# Designing a minibinder against HypC

The target is the hydrogenase maturation factor HypC from Synergistota.

Target sequence: MCLAVPHTIETILGEHRALAAAGAVRTEIRTDLVDDVEPGDTVLVHAGFAIEKLSPEDSEELKALWDELRALAGDPYAH

Starting binder: SLEEELEVMADFMIMVYRTAKREGSLEEVERLVRSYFEELKEATGDEEFARAVAEAVLKFAERLIRR

Backbone model:
Amino acid sequence: MCLAVPHTIETILGEHRALAAAGAVRTEIRTDLVDDVEPGDTVLVHAGFAIEKLSPEDSEELKALWDELRALAGDPYAH
Amino acid sequence: SLEEELEVMADFMIMVYRTAKREGSLEEVERLVRSYFEELKEATGDEEFARAVAEAVLKFAERLIRR
């Protein structure tokens, strides 16, 4: 369950593995699908994989959209 | 369930984002959003909710394409 879609790469763990953070939550993700992932990159994560590198602008817009959608759905952790 | 709804919405958001960035076509995004609006309406029985989700996602995609 990954409900904070944009993640920031903290550490490269080797062999297409990375530790990624969304807020205070850290999780291991696969990086097989995205070339040249580095610490500090922001990525879109789906099904445990980084699927796209995000510009800072896109990352902020995705986070804002996700917050809005969660609020519409009545998620108590929205905002 | 809320978790299932959130997962469906996350998948939808991801698909729209990638479509907007890769194709740059508002027409394609509108078609996708319309399809997902119908699916969400059917799954939840809540047209007002489905419309609000679709509108938010479409506005987001318009900003991406025009930028």

All structures and binding effects here are computed, and none has been tested by experiment.

1. The first variant makes the binder replacements Ala56→Phe and Phe60→Asn. Ala56 only grazes the target, while Phe60 rests against target Glu61, Leu62 and Leu65. The pair ranks far worse, so the starting design remains the current lead. No reliable binding arrangement emerges, perhaps because polar asparagine cannot cover the two leucines as a ring does.

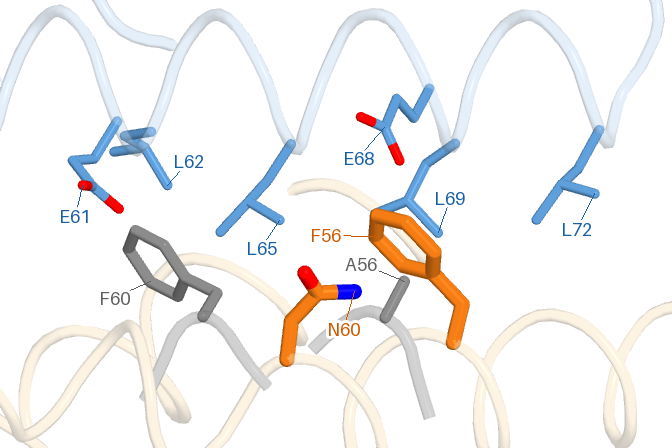
Ala56→Phe and Phe60→Asn near target Leu62 and Leu65, with old side chains gray, new ones orange and target residues blue. Dashes in these pictures mark polar contacts in a single prediction; the text follows the consensus of the predictions, so the two can differ.

2. Next come Leu6→Arg, Ala10→Leu and Phe49→Thr. Leu6 and Ala10 touch target Trp66, and Phe49 covers target Leu72 and Ala73. The ranking is essentially unchanged, and the variant is set aside. Arg6 forms a salt bridge with target Asp75 but approaches the like charge of target Arg70. Leu10 adds target Cys2, while Thr49 keeps little contact. Gains and losses may cancel.

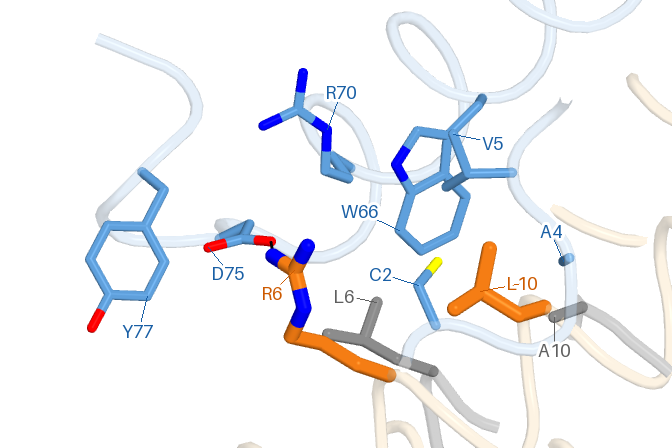
Leu6→Arg and Ala10→Leu beside target Trp66, Arg70 and Asp75.

3. This variant combines Met13→Leu, Phe49→Met and Ala56→Arg. Met13, in helix 1, contacts target Leu62, Leu65 and Trp66. In helix 3, Phe49 meets target Leu72 and Ala73, and Ala56 brushes target Leu65, Glu68 and Leu69. The combination ranks better and becomes the current lead. Leu13 reaches target Val5 and Leu69, Met49 retains target Leu72, and Arg56 forms a salt bridge with target Glu68. The new charge pair and rearranged hydrophobic packing may both contribute.

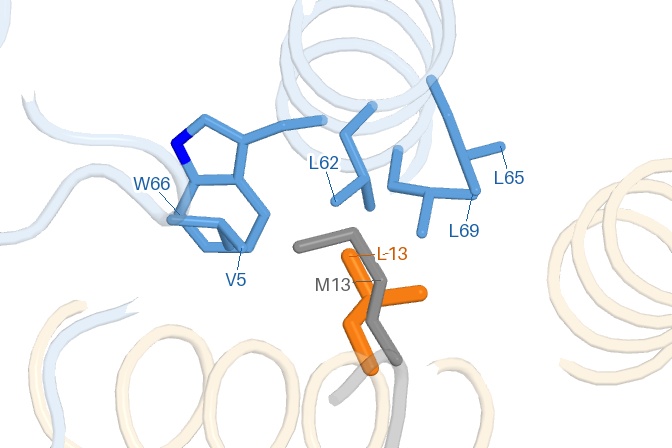
Met13→Leu among target Val5, Leu62, Leu65, Trp66 and Leu69.

4. Ile14→Tyr and Arg63→Asn alter a contact with target Leu44 and a salt bridge to target Glu61, respectively. The calculation strongly disfavors them. Tyr14 touches target Leu44 and Ile51, but Asn63 has no stable partner, and binder Arg18 loses its bridge to target Glu52. The lost charge pairing probably outweighs the added packing.

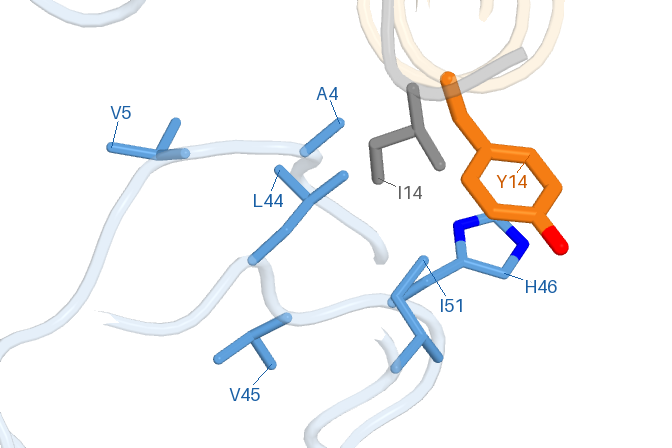
Ile14→Tyr near target Leu44, His46 and Ile51.

5. Ala10→Leu now accompanies Arg63→Tyr and Arg67→Tyr. Ala10 sits against target Trp66, Arg63 pairs with target Glu61, and the terminal Arg67 with target Glu57, Asp58 and Glu61. This set is predicted to destabilize the complex greatly. Leu10 gains target Leu3 and Ala4, but Tyr63 merely leans on target Glu61 and Tyr67 disengages. Neutral rings seem poor substitutes for positive charges beside this acidic patch.

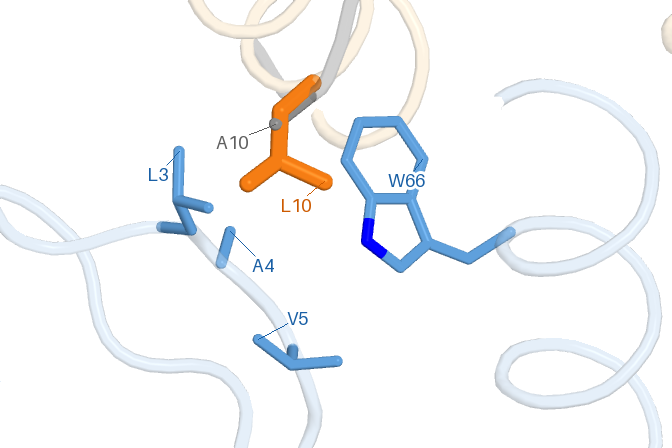
Ala10→Leu beside target Leu3, Ala4 and Trp66.

6. The binder next receives Glu5→Ile and Ala52→Glu. Glu5 has no lasting target contact, and Ala52 touches target Leu72. The variant ranks about the same and is not retained. Ile5 skims target Ala73, and the new glutamate still meets target Leu72, suggesting that both positions tolerate some variation.

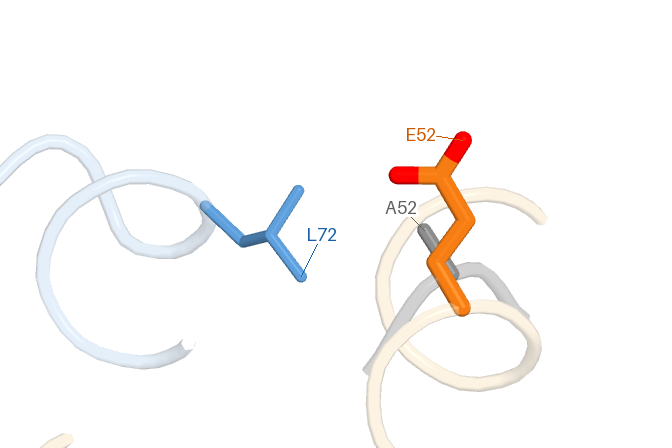
Ala52→Glu beside target Leu72.

7. Lys21→Asn and Arg22→His replace helix 1 residues that form salt bridges with target Asp58 and Glu52, respectively. Favored by the calculation, this variant becomes the current lead. Asn21 hardly reaches the target, while His22 lies against target Glu52 and hydrogen-bonds to it. Binder Arg18 and Arg67 also pair with these acids, so the removed charges may have been redundant, though the contacts do not fully explain the gain.

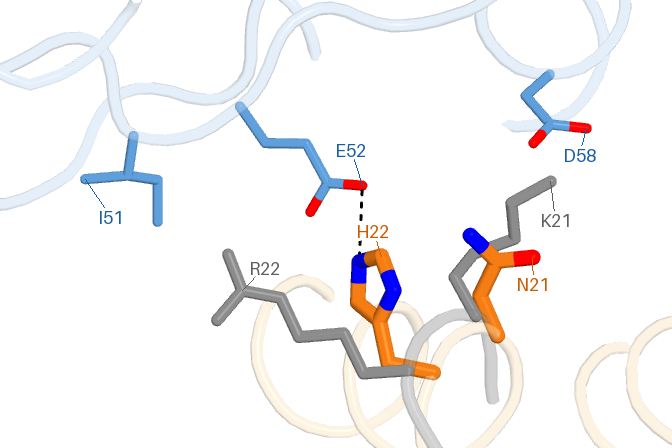
Lys21→Asn and Arg22→His near target Ile51, Glu52 and Asp58.

8. The replacements here are Ala10→Ser, Ile14→Leu and Phe60→Met. Ala10 meets target Trp66, Ile14 target Leu44, and Phe60 target Leu62 and Leu65. The result ranks worse. Ser10 hydrogen-bonds to the backbone of target Ala4, but Leu14 leaves target Leu44 and Met60 loses target Leu62. The hydrogen bond may not repay the loss of those hydrophobic contacts.

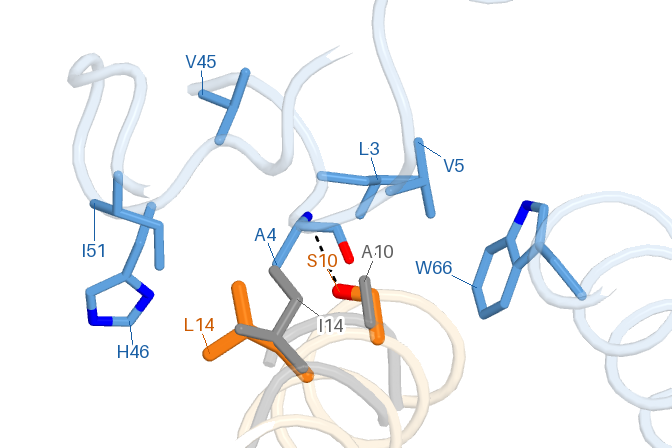
Ile14→Leu and Ala10→Ser near target Ala4, Ile51 and Trp66.

9. Leu2→Met, Tyr17→Glu and Arg18→Gln are tested together. Leu2 touches target Asp75. Tyr17 nestles among target Leu44, Leu54 and Leu62 and hydrogen-bonds to target Asp58, while Arg18 pairs with target Glu52. The variant is heavily disfavored, and the binder cannot be placed with confidence. A likely cause is that glutamate removes the ring and brings negative charge beside leucines and an aspartate.

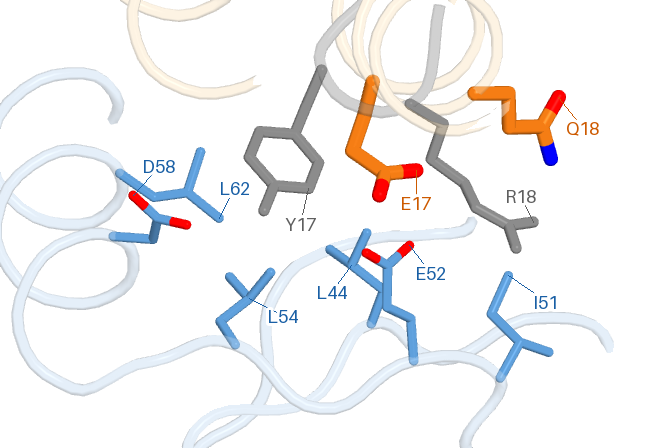
Tyr17→Glu and Arg18→Gln with target Leu44, Glu52, Leu54 and Asp58.

10. Arg18→Leu is paired with Met49→Arg. Arg18 touches target Ile51 and bridges to target Glu52, and Met49 contacts target Ala73. The changes are predicted to destabilize the complex. Leu18 still meets the glutamate but cannot balance its charge, and Arg49 keeps the alanine contact without finding an acidic partner. Either mismatch could be responsible.

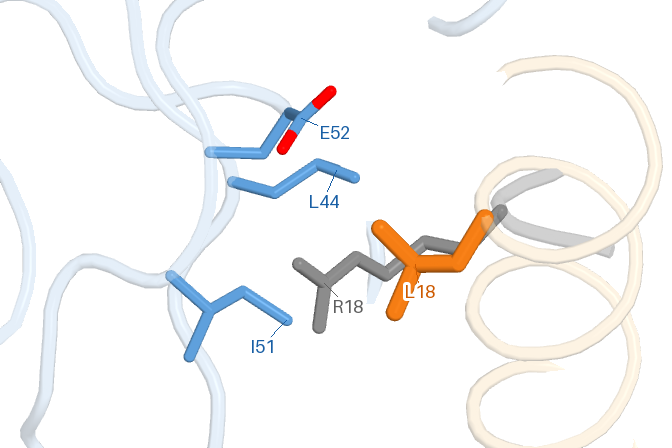
Arg18→Leu beside target Leu44, Ile51 and Glu52.

11. This variant carries Leu13→Gln, Tyr17→Arg and Ala52→Val. In the current lead, Leu13 contacts target Val5, Leu62 and Leu65, Tyr17 lies among target leucines beside target Asp58, and Ala52 meets target Leu72. It ranks far worse, with no dependable model of the complex. Placing polar and charged groups on the central hydrophobic surface is a plausible cause.

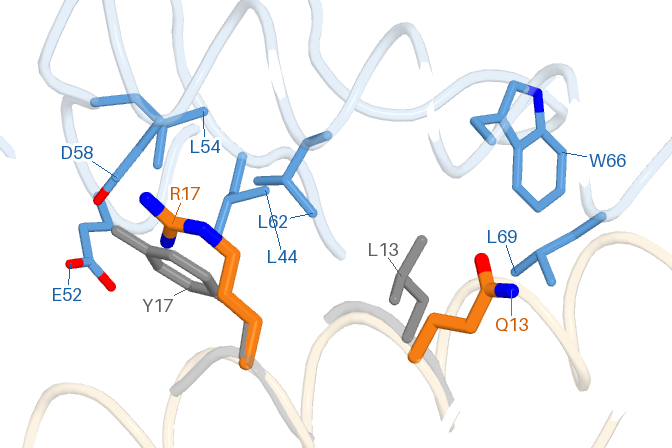
Tyr17→Arg and Leu13→Gln, overlaid on the current lead's pose, near target Leu44, Asp58 and Leu62.

12. Glu3→Ala, Ala10→Val and Arg67→Tyr follow. Glu3 has no regular target partner, Ala10 touches target Trp66, and Arg67 now pairs with target Asp58. The calculation strongly disfavors the set. Ala3 stays uninvolved, Val10 adds target Cys2, Leu3 and Ala4, and Tyr67 loses contact. The missing salt bridge is a suspect, as in variant 5, although both variants also enlarge position 10.

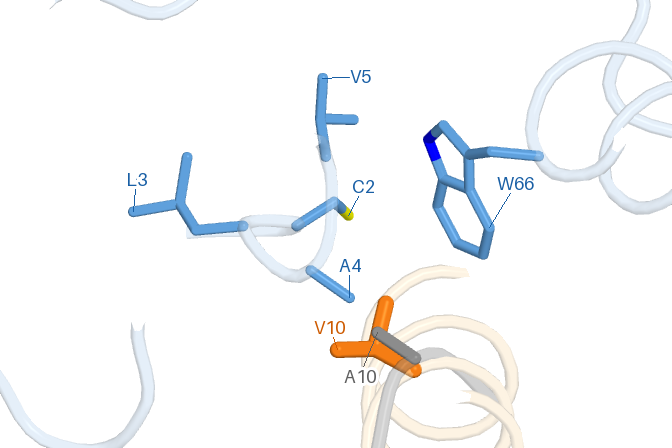
Ala10→Val among target Cys2, Leu3, Ala4 and Trp66.

13. Leu2→Pro, Glu3→Tyr and Asp11→Leu all fall in helix 1. Leu2 touches target Asp75, Glu3 lacks a target partner, and Asp11 hydrogen-bonds to target His46. The ranking hardly moves, and the current lead stays. Pro2 loses contact, Tyr3 grazes target Cys2, and Leu11 rests against the histidine. The original contacts appear replaceable.

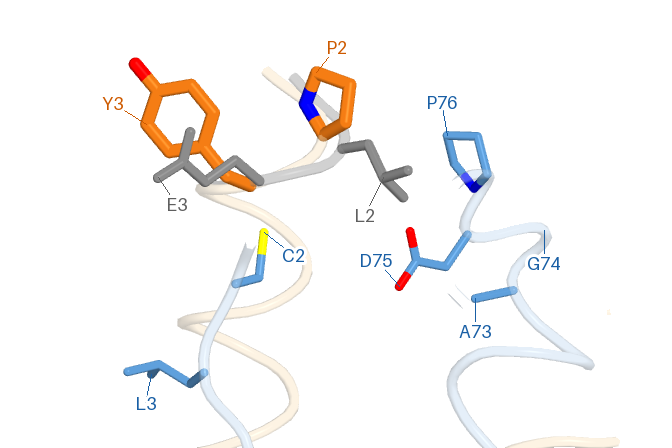
Leu2→Pro and Glu3→Tyr near target Cys2 and Asp75.

14. Ala10→Leu joins Leu13→Met and Leu64→Thr. Ala10 meets target Trp66, Leu13 contacts target Val5, Leu62 and Leu65, and Leu64 just reaches target Glu61. A large destabilization is predicted. Leu10 gains no partner, Thr64 has none, and Met13 trades target Val5 for target Trp66 and Leu69. Binder Tyr17 also loses target Leu44, so the longer side chains may shift helix 1.

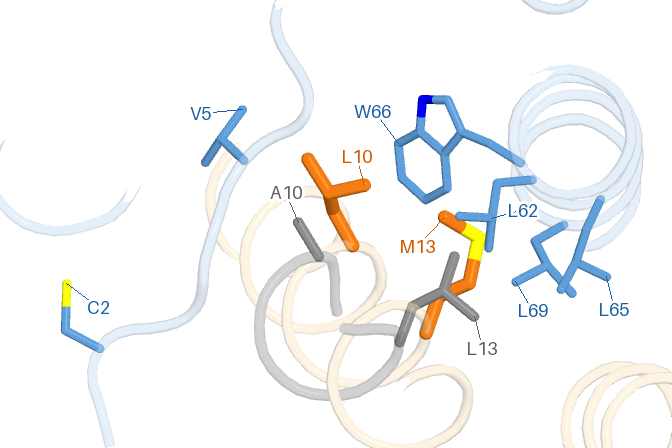
Leu13→Met and Ala10→Leu near target Val5, Trp66 and Leu69.

15. Leu13→Trp and Arg63→Glu change the leucine facing target Val5, Leu62 and Leu65 and the arginine paired with target Glu61. This variant ranks far worse. Trp13 finds new neighbors but gives up target Val5 and Leu65, while Glu63 makes no lasting contact. Excess bulk and repulsion between acids could both contribute.

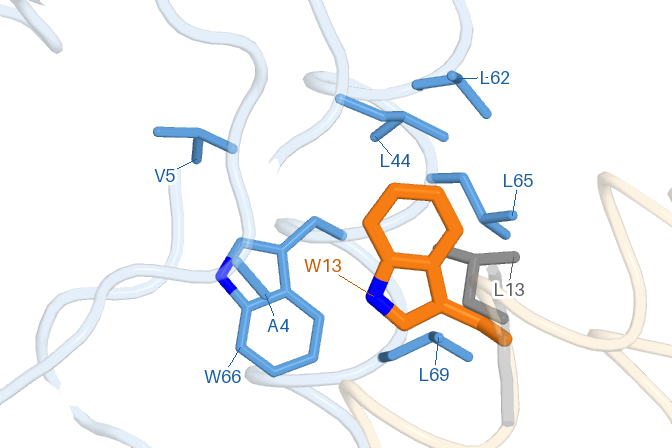
Leu13→Trp among target Ala4, Val5, Leu62, Leu65 and Trp66.

16. Phe60→Trp and Leu64→Val lie in helix 3, where Phe60 covers target Leu62 and Leu65 and Leu64 skims target Glu61. The pair is disfavored. Trp60 touches the same leucines and Val64 has no steady partner, so the contacts offer no clear explanation.

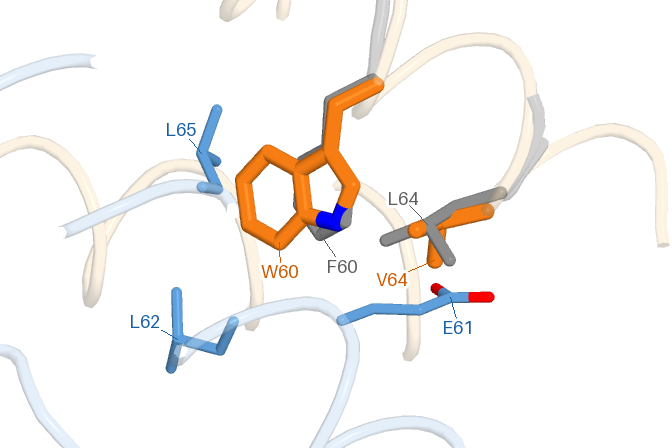
Phe60→Trp and Leu64→Val beside target Glu61, Leu62 and Leu65.

The best design is variant 7, which ranks far better than the start. It carries Met13→Leu, Phe49→Met and Ala56→Arg from variant 3, plus Lys21→Asn and Arg22→His.

Final binder: SLEEELEVMADFLIMVYRTANHEGSLEEVERLVRSYFEELKEATGDEEMARAVAERVLKFAERLIRR

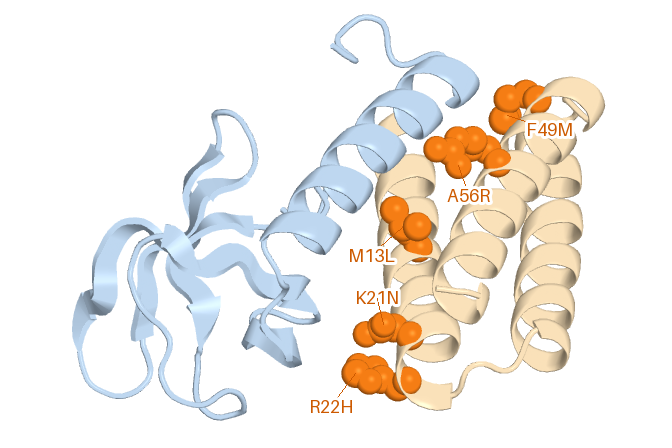
The final complex, with the target pale blue, the binder pale orange and side chains that differ from the start as orange spheres.

Against HypC, the predictions favor a closely fitted hydrophobic center. Binder Leu13, Ile14, Tyr17 and Phe60 cover target Val5, Leu44, Leu54, Leu62 and Leu65, with the tyrosine also hydrogen-bonding to target Asp58. Binder Met9, Ala10, Val53 and Val57 extend this surface over target Trp66, Leu69 and Leu72. Around it, the favored design pairs binder Arg18, Arg56, Arg63 and Arg67 with target Glu52, Glu68, Glu61 and Asp58, respectively, while asparagine and histidine serve at binder positions 21 and 22.

The calculation disfavors variants that remove binder Arg18, Arg63 or Arg67, put strongly polar groups at positions 13, 17 or 60, or put larger rings at 13, 14 or 60. Enlarging Ala10 never accompanies an improvement, even when it adds contacts. Because every variant combines replacements, these preferences for individual positions remain inferences.